Side-chain replacements in a nanobody against a Pyroglyphidae protein

The target was the adipose-secreted signaling protein from Pyroglyphidae, with the sequence: MSSNNVHHHENRVQFAEENDNLEHNSEIQIQISNELVANIHLGFLQINYKYEIKFSFESNEMIENQFDLNNSCTNDCHAQIIEIRSISKSKDDSNDNNNDNGDKLFEHQLTAHLFAFKEKFLKQTVSLLPLNPQSNKVLTFIFNARVLGKDKGTPLLKNGIQSIGYCPDDDDDEL

The starting nanobody, numbered sequentially along its chain, was: DVQLQASGGGSVQAGGSLRLSCVASQNILNFVAMGWYRQVPGSQRERVALIGSRKIEIAGSVEGRFTISRDNAKNSIYLQMNNLKPEDSAVYYCRAFTNEAYWGQGTQVTVSS

Folding the sequences together gives this model.
């Protein structure tokens, strides 16, 4: 009995037929840490394409207009947060918000742009700086993707991801 | 954890120049951004200049007169202040951003008319 894999984080190739697994894999997966760090899993992208990524998550704090969107990450950042909208959410059918004593819930709808500039594993960290000088909070987004090389087929994009351009810059592989 | 040490303040006549320096205790290549802020007594600190990996931002009130720069080998940023005006008198603070934000100690700049 020869073992190919150790059964954790299985590298499974799926056919794109009306399979329930395709629907399960069609959503951007997001893990939130201490409400200040969002780890975003984009799945497969194609090399040298620029993408618009729309995603949402919930938290107990308003973030719209609290952070400077014109910020950068560490060196060679190829991702940017374009827009944040925070929508106050009541309970299931709340119509009275006078009793929101500390039970605030916001849905944050974000738009980001990302350039898939290198093959295989791509990790891009974007940090937004607080607009209020009295705040020391930094909001961080970590985008993760697997980038297919040229002629490796067209990836099936997750819901919320759309190609918005192509920047052909790696025809010069043997200079 | 990040310590920042600002220096270079002092007194100068209007129209003069000063250069502020800020040295970080850690490798600034790992920082998201660094910047200069200033505070007049009774007011909040306001951002004067910011330097990140992709761009530099300068406050409109000092655009064309102040320049921010970075020296990665010395773990330092600088604020070159030219054509100083009395309204530039303030305590200037260096700030660094990682997974959170840190302040340095202030350095006083006084511009006489």
């Amino acid at each position: 009995m020869s073992s190919n894999n150790v059964h954790h984080h299985e590298n499974r190739v799926q056919f794109a037929e009306e399979n329930d697994n395709l629907e399960h894999n069609s959503e951007i997966q997001i893990q939130i840490s201490n409400e200040l760090v969002a780890n975003i899993h984009l799945g497969f992208l194609q090399i040298n394409y620029k993408y618009e990524i729309k995603f949402s998550f919930e938290s107990n704090e308003m973030i719209e207009n609290q952070f400077d969107l014109n910020n950068s990450c560490t060196n060679d950042c190829h991702a940017q947060i374009i827009e944040i909208r925070s929508i106050s959410k009541s309970k299931d059918d709340s119509n009275d918000n006078n009793n929101d004593n500390g039970d605030k819930l916001f849905e944050h709808q974000l738009t980001a742009h990302l350039f898939a500039f290198k093959e295989k594993f791509l990790k891009q960290t974007v940090s937004l700086l607080p607009l209020n000088p009295q705040s020391n909070k930094v909001l961080t987004f970590i985008f993760n993707a697997r980038v297919l090389g040229k002629d490796k087929g067209t990836p099936l994009l997750k819901n919320g991801i759309q190609s918005i351009g192509y920047c052909p810059d790696d025809d010069d592989d043997e200079l | 954890d990040v310590q920042l040490q600002a220096s270079g303040g002092g007194s100068v006549q209007a129209g003069g120049s000063l250069r502020l320096s800020c040295v970080a205790s850690q490798n600034i290549l790992n920082f998201v951004a660094m910047g200069w802020y200033r505070q007049v007594p009774g007011s909040q600190r306001e951002r004067v200049a910011l330097i990140g990996s992709r761009k530099i931002e300068i406050a409109g009130s000092v655009e064309g007169r102040f320049t921010i720069s970075r020296d990665n080998a010395k773990n330092s940023i600088y604020l070159q202040m030219n054509n100083l005006k009395p309204e530039d008198s303030a305590v200037y603070y260096c700030r660094a951003f990682t997974n959170e934000a840190y302040w340095g100690q202030g350095t006083q700049v006084t511009v006489s008319s």

All structures and changes in binding described here were predicted by computation, and none was measured.

The first trial, E57L in the binder's CDR2, ranked far lower than the starting design, which remained the reference (the best design so far). Glu57 had lain near the like charge of target Asp68. Leucine removed that apparent repulsion, yet the variant could not be placed reliably on the target, leaving the loss unexplained.

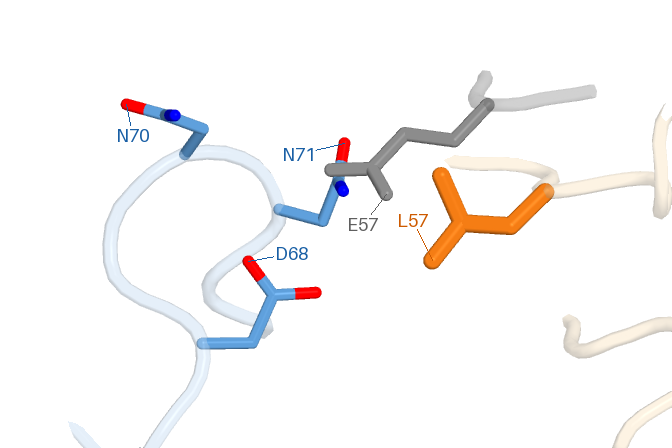
E57L beside target Asp68, Asn70 and Asn71, with the old side chain in gray, the new one in orange and target residues in blue. Only one of the repeated predictions is pictured each time, with dashes for its possible hydrogen bonds; the text follows the consensus of the predictions, so the two can differ.

Predicted affinity fell sharply when F97V and T98S were made together in CDR3. Phe97 had rested against target Leu129 and Pro130, while Thr98 only grazed target Val138. No dependable complex emerged. Valine may have been too small to cover the nonpolar patch, although this trial did not separate the replacements.

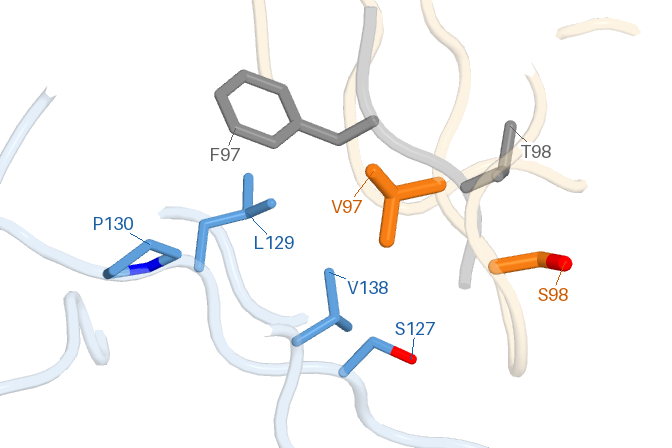
F97V and T98S with target Ser127, Leu129, Pro130 and Val138.

T98S alone ranked higher and became the reference. Serine, which lacks threonine's methyl group, had the same marginal contact with target Val138, so the contacts did not account for the gain. The result did point to F97V as the harmful member of the preceding pair.

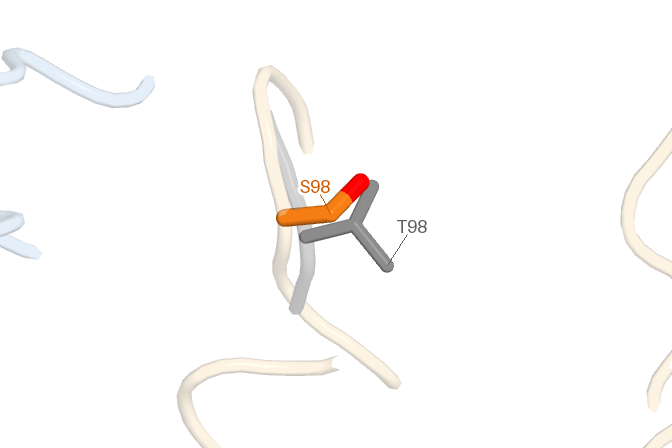
T98S, with no target residue near enough to be drawn.

With Ser98 carried forward, R95T in CDR3 ranked far lower. Arg95 had formed hydrogen bonds with target Asn136 and the backbone of target Ser135. The much shorter threonine kept no stable contact, presumably for lack of reach, and binder Phe97 also lost its packing against target Pro130.

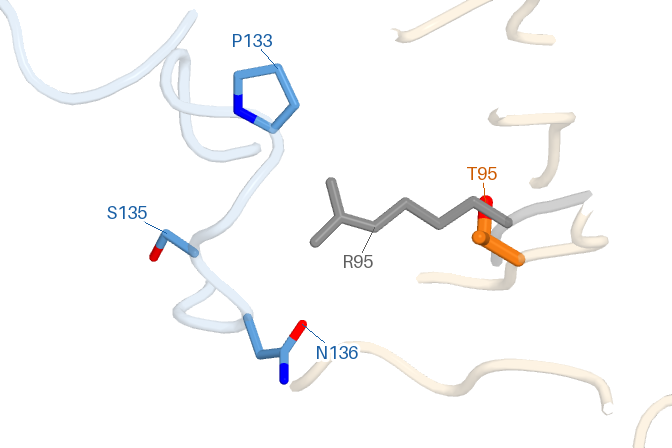
R95T with target Pro133, Ser135 and Asn136.

E57L was tried again, now alongside Ser98, and predicted affinity fell steeply. In this reference, Glu57 lay against target Asn71 while still close to target Asp68. The leucine variant had no well-defined binding mode, suggesting that a hydrophobic side chain was a poor substitute in these polar surroundings.

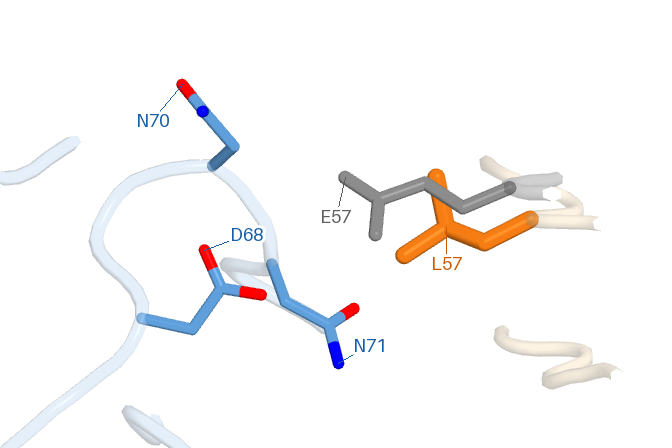
E57L with target Asp68, Asn70 and Asn71.

The CDR3 replacement N99F ranked far below the reference. Asn99 had only brushed target Val138, whereas phenylalanine packed against target Val37 and Thr140. Added packing would ordinarily be expected to help, and these contacts offered no reason for the decline.

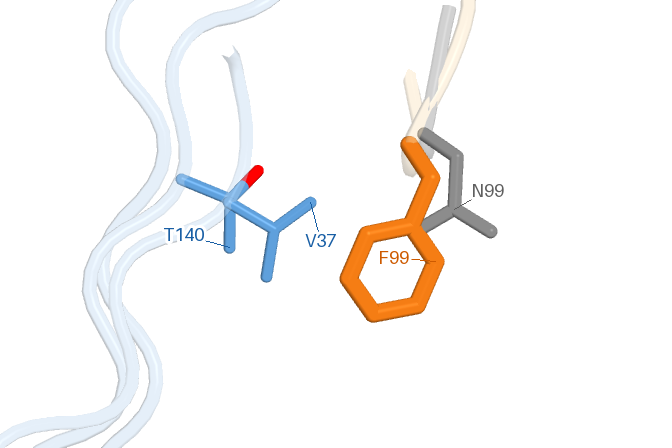
N99F with target Val37 and Thr140.

Combining L50T in CDR2 with N99F also brought a large fall in predicted affinity. Leu50 had been seated against target Asn71 and Leu129, and the variant could not be positioned with confidence. A smaller, more polar threonine might have weakened that packing, but N99F was damaging by itself, so the cost of L50T remained unknown.

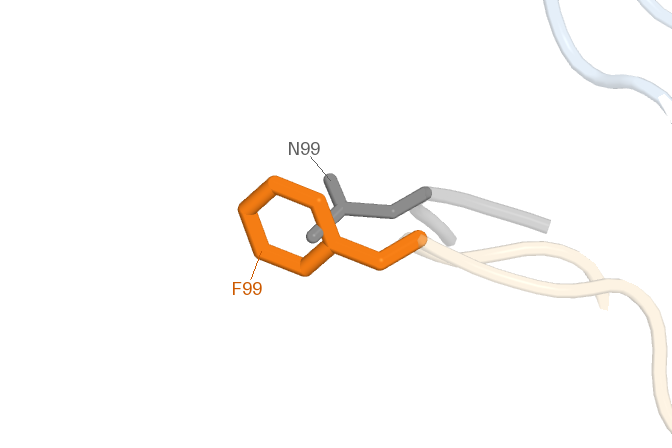
N99F in the variant laid onto the earlier design's pose, with no target residue close enough to be drawn.

The next trial paired L29I in CDR1 with R95F and ranked far lower. Leu29 had made only glancing contact with target Asn75, whereas Arg95 supplied hydrogen bonds to target Ser135 and Asn136 that a phenyl ring cannot form. R95F was thus the likelier cause, though neither replacement was tested alone and no reliable structure was obtained.

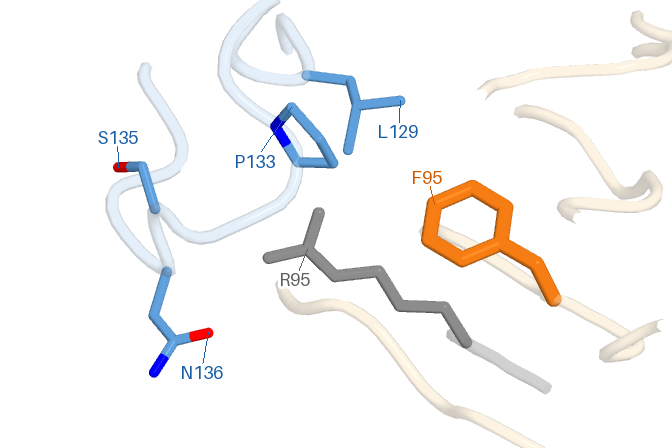
R95F with target Leu129, Pro133, Ser135 and Asn136.

With V32T in CDR1, predicted affinity fell a long way. Val32 had packed against target Ser127, but threonine merely skimmed that residue and target Cys73, Thr74 and Leu129. Since the two side chains are similar in shape, the site probably favored a methyl group over a hydroxyl, which is costly to bury without a partner.

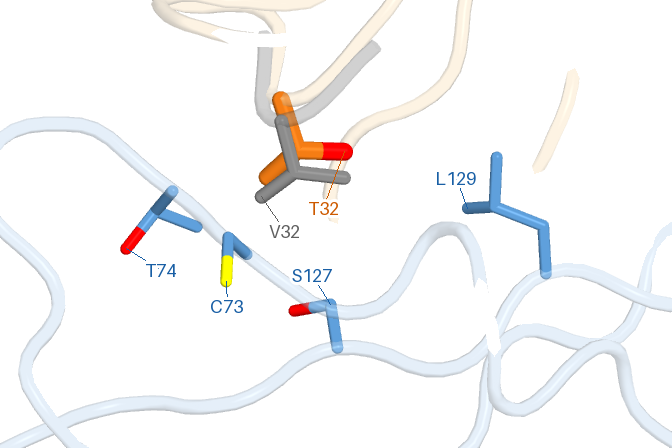
V32T with target Cys73, Thr74, Ser127 and Leu129.

N99P ranked much lower than the reference. Asn99 had offered just a light touch on target Val138, yet the proline variant had no trustworthy placement. Proline restricts the backbone and removes its amide hydrogen, so it may have disturbed the shape of CDR3.

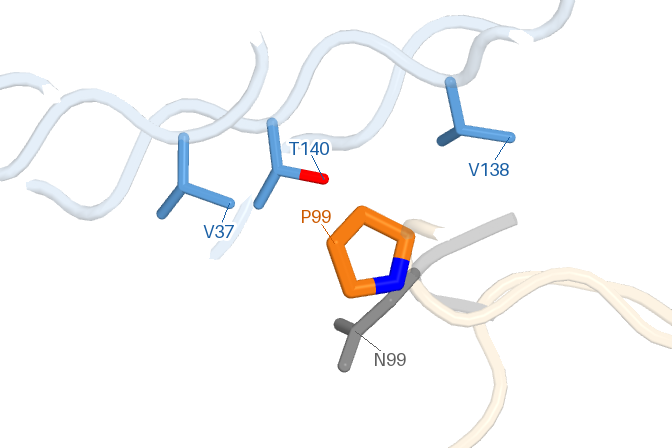
N99P with target Val37, Val138 and Thr140.

A steep fall in predicted affinity followed R95S. The hydrogen bonds from Arg95 to target Ser135 and Asn136 disappeared, and serine found no lasting contact in their place. Together with the threonine result, this suggested that a short hydroxyl side chain could not stand in for arginine's long reach and guanidinium group.

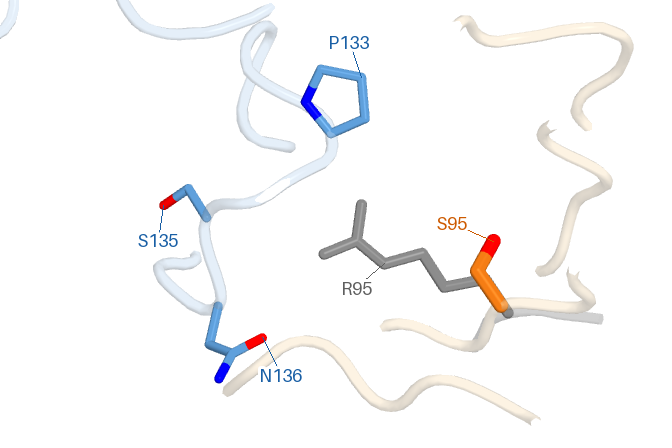
R95S with target Pro133, Ser135 and Asn136.

S53F and K55Y, made together in CDR2, ranked lower. Ser53 and Lys55 had been hydrogen-bonded to the target backbone at Thr74 and Asn70, respectively. Phe53 scarcely reached target Cys73 and Asn75, while Tyr55 packed against and hydrogen-bonded to target Ser72, which binder Val32 now also contacted. The new contacts apparently did not repay the lost backbone bonds, but neither replacement could be singled out.

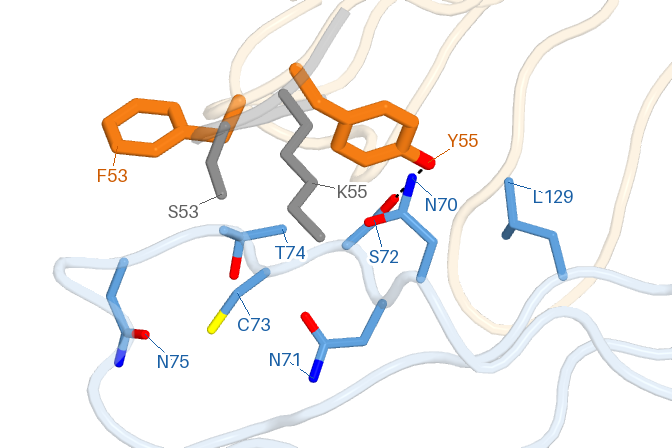
S53F and K55Y with target Asn70 through Asn75 and Leu129.

K55R left predicted affinity essentially unchanged and was not kept. Arginine retained the hydrogen bond to the backbone of target Asn70, packed against that residue, and added a salt bridge to target Asp68 and a hydrogen bond to target Ser72. Binder Val32 also gained packing against that serine. The cost of desolvating and ordering the arginine may have offset these additions.

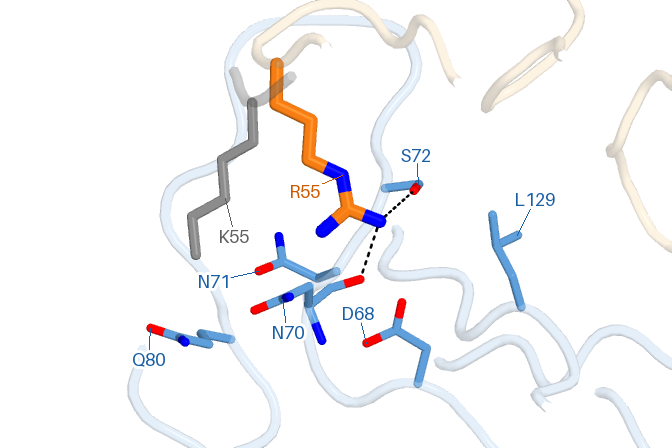
K55R with target residues including Asp68, Asn70 and Ser72.

Predicted affinity rose with S53K, and this variant became the reference. Serine's hydrogen bond to the backbone of target Thr74 gave way to lysine packing against the same residue. Elsewhere, binder Trp103 came to rest on target Pro133, and binder Lys55 lost its bond to target Asn70. Neither CDR2 hydrogen bond therefore seemed indispensable, and lysine's flexible aliphatic stem may have fitted the surface better.

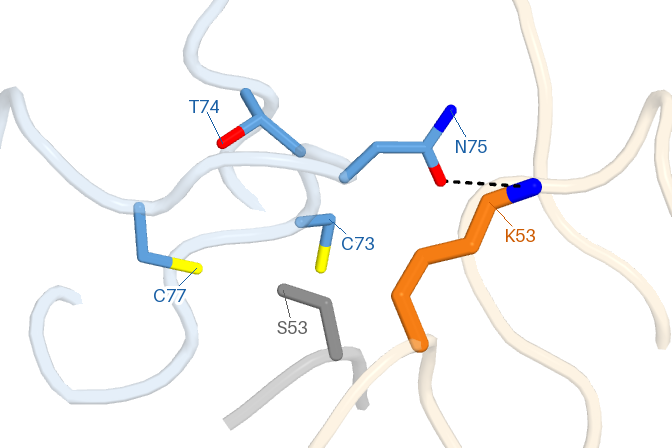
S53K with target Cys73, Thr74, Asn75 and Cys77.

On the reference carrying Lys53 and Ser98, E57N with N99M ranked far lower. Asn57 no longer set a negative charge near target Asp68 but had no persistent contact. Met99 lightly touched target Val37 as well as Val138, which asparagine had already grazed. These small differences did not explain the loss or show which replacement caused it.

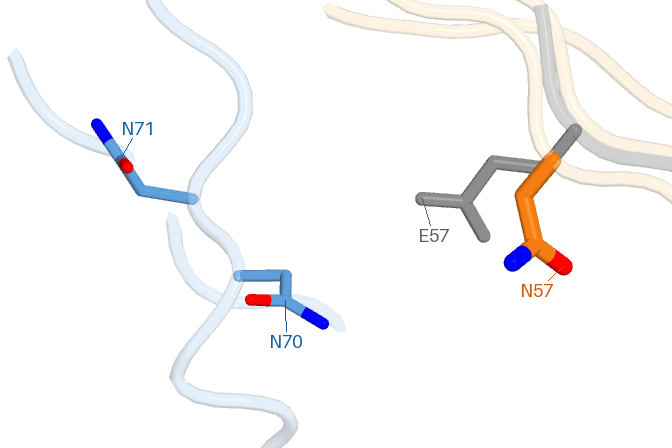
E57N with target Asn70 and Asn71.

When N99M was made alone, predicted affinity again fell sharply. Methionine exchanged the faint contact with target Val138 for packing against target Val37 and Thr140, as phenylalanine had. In the binder's framework, Tyr37 met target Pro133, Gln44 met target Gln134, and Trp103 traded its packing on that proline for a hydrogen bond to target Asn136. Bulk directed toward target Val37 and Thr140 may have seated the binder less favorably.

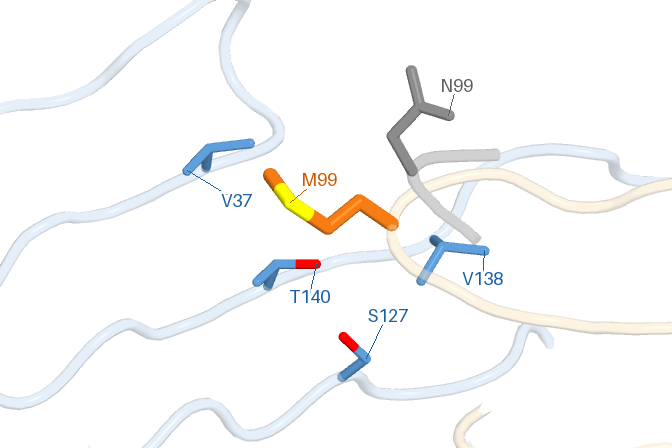
N99M with target Val37, Ser127, Val138 and Thr140.

N99M together with E100Y in CDR3 ranked higher, and both entered the reference. Met99 now packed against target Leu36 and formed a backbone-to-backbone hydrogen bond with target Val138. Where Glu100 had only skirted target Asn136 and Val138, tyrosine lay against target Leu36 and Asn136, although binder Arg95 lost its bond to the latter. E100Y was the sole difference from the preceding variant, so its ring plausibly settled the loop in a position that suited methionine. It was not tested without Met99.

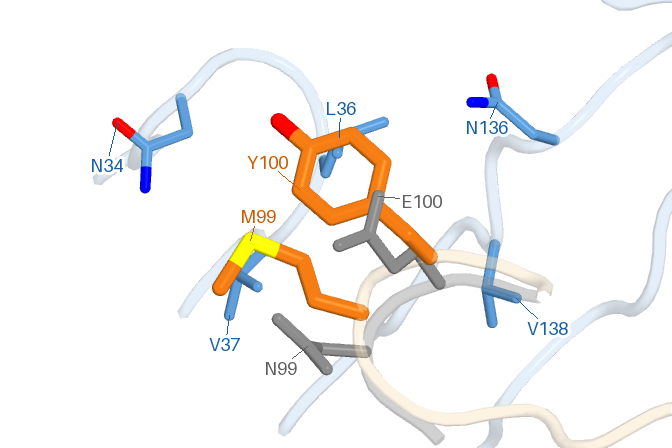
N99M and E100Y with target Asn34, Leu36, Val37, Asn136 and Val138.

Y100F ranked lower than this new reference and was not retained. Phenylalanine gave up tyrosine's packing against target Leu36 and Asn136, making only slight contact with target Val138, and the binder shifted. Its Val32 gained packing with target Ser72 and Cys73, and its Tyr37 with target Pro133. Meanwhile, its Leu50 and Lys55 left target Cys73, and its Phe97 left target Val138. The hydroxyl thus appeared to help position the ring, although no specific hydrogen bond accounted for this.

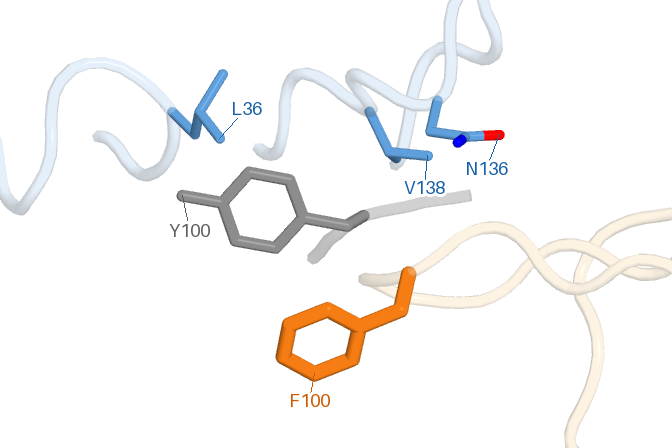
Y100F with target Leu36, Asn136 and Val138.

The best design overall carried S53K, T98S, N99M and E100Y. It ranked far higher than the start and had a confidently predicted interface. Its sequence was: DVQLQASGGGSVQAGGSLRLSCVASQNILNFVAMGWYRQVPGSQRERVALIGKRKIEIAGSVEGRFTISRDNAKNSIYLQMNNLKPEDSAVYYCRAFSMYAYWGQGTQVTVSS

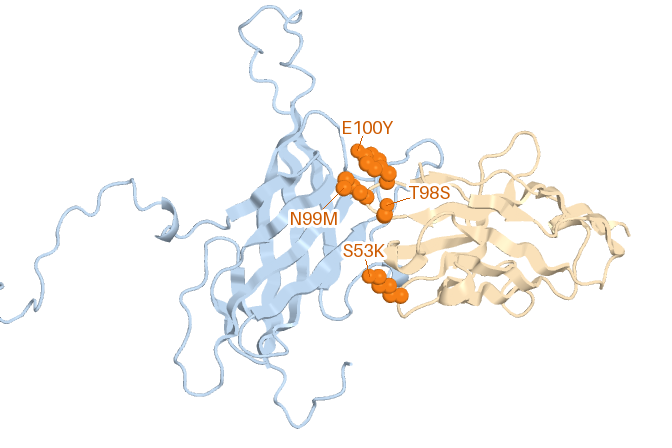
The whole final complex, with the target in pale blue, the binder in pale orange and side chains that differ from the start as orange spheres.

The predictions favored a binder whose CDR3 covered the target from Leu129 to Val138. This called for a long hydrogen-bond donor, Arg95, to reach the target backbone at Pro133 and Ser135, and a large nonpolar ring, Phe97, over target Leu129, Pro130 and Val138. Binder Met99 and Ala101 paired their backbones with target Val138 and Asn136, respectively, while Met99 and Tyr100 together covered target Leu36. Serine was preferred to threonine at binder position 98, and tyrosine to phenylalanine at 100.

Around this core, the predictions favored nonpolar Val32 against target Thr74 and Ser127, and lysine at binder position 53, though it was not among the final design's main contacts. Binder Leu50 and Lys55 lay against target Cys73. From the binder's framework, Arg47 formed a salt bridge with target Asp68, and Arg45 and Trp103 rested on target Pro133, but these three were never varied.

The changes to avoid in the binder were shortening Arg95 or Phe97, making Val32 polar, exchanging Glu57 for leucine despite the nearby like charge, and placing proline or a bulky hydrophobic residue at position 99 while Glu100 remained. Additional contacts alone were a poor guide to predicted affinity, and methionine at 99 was favored only with a suitable aromatic neighbor, Tyr100.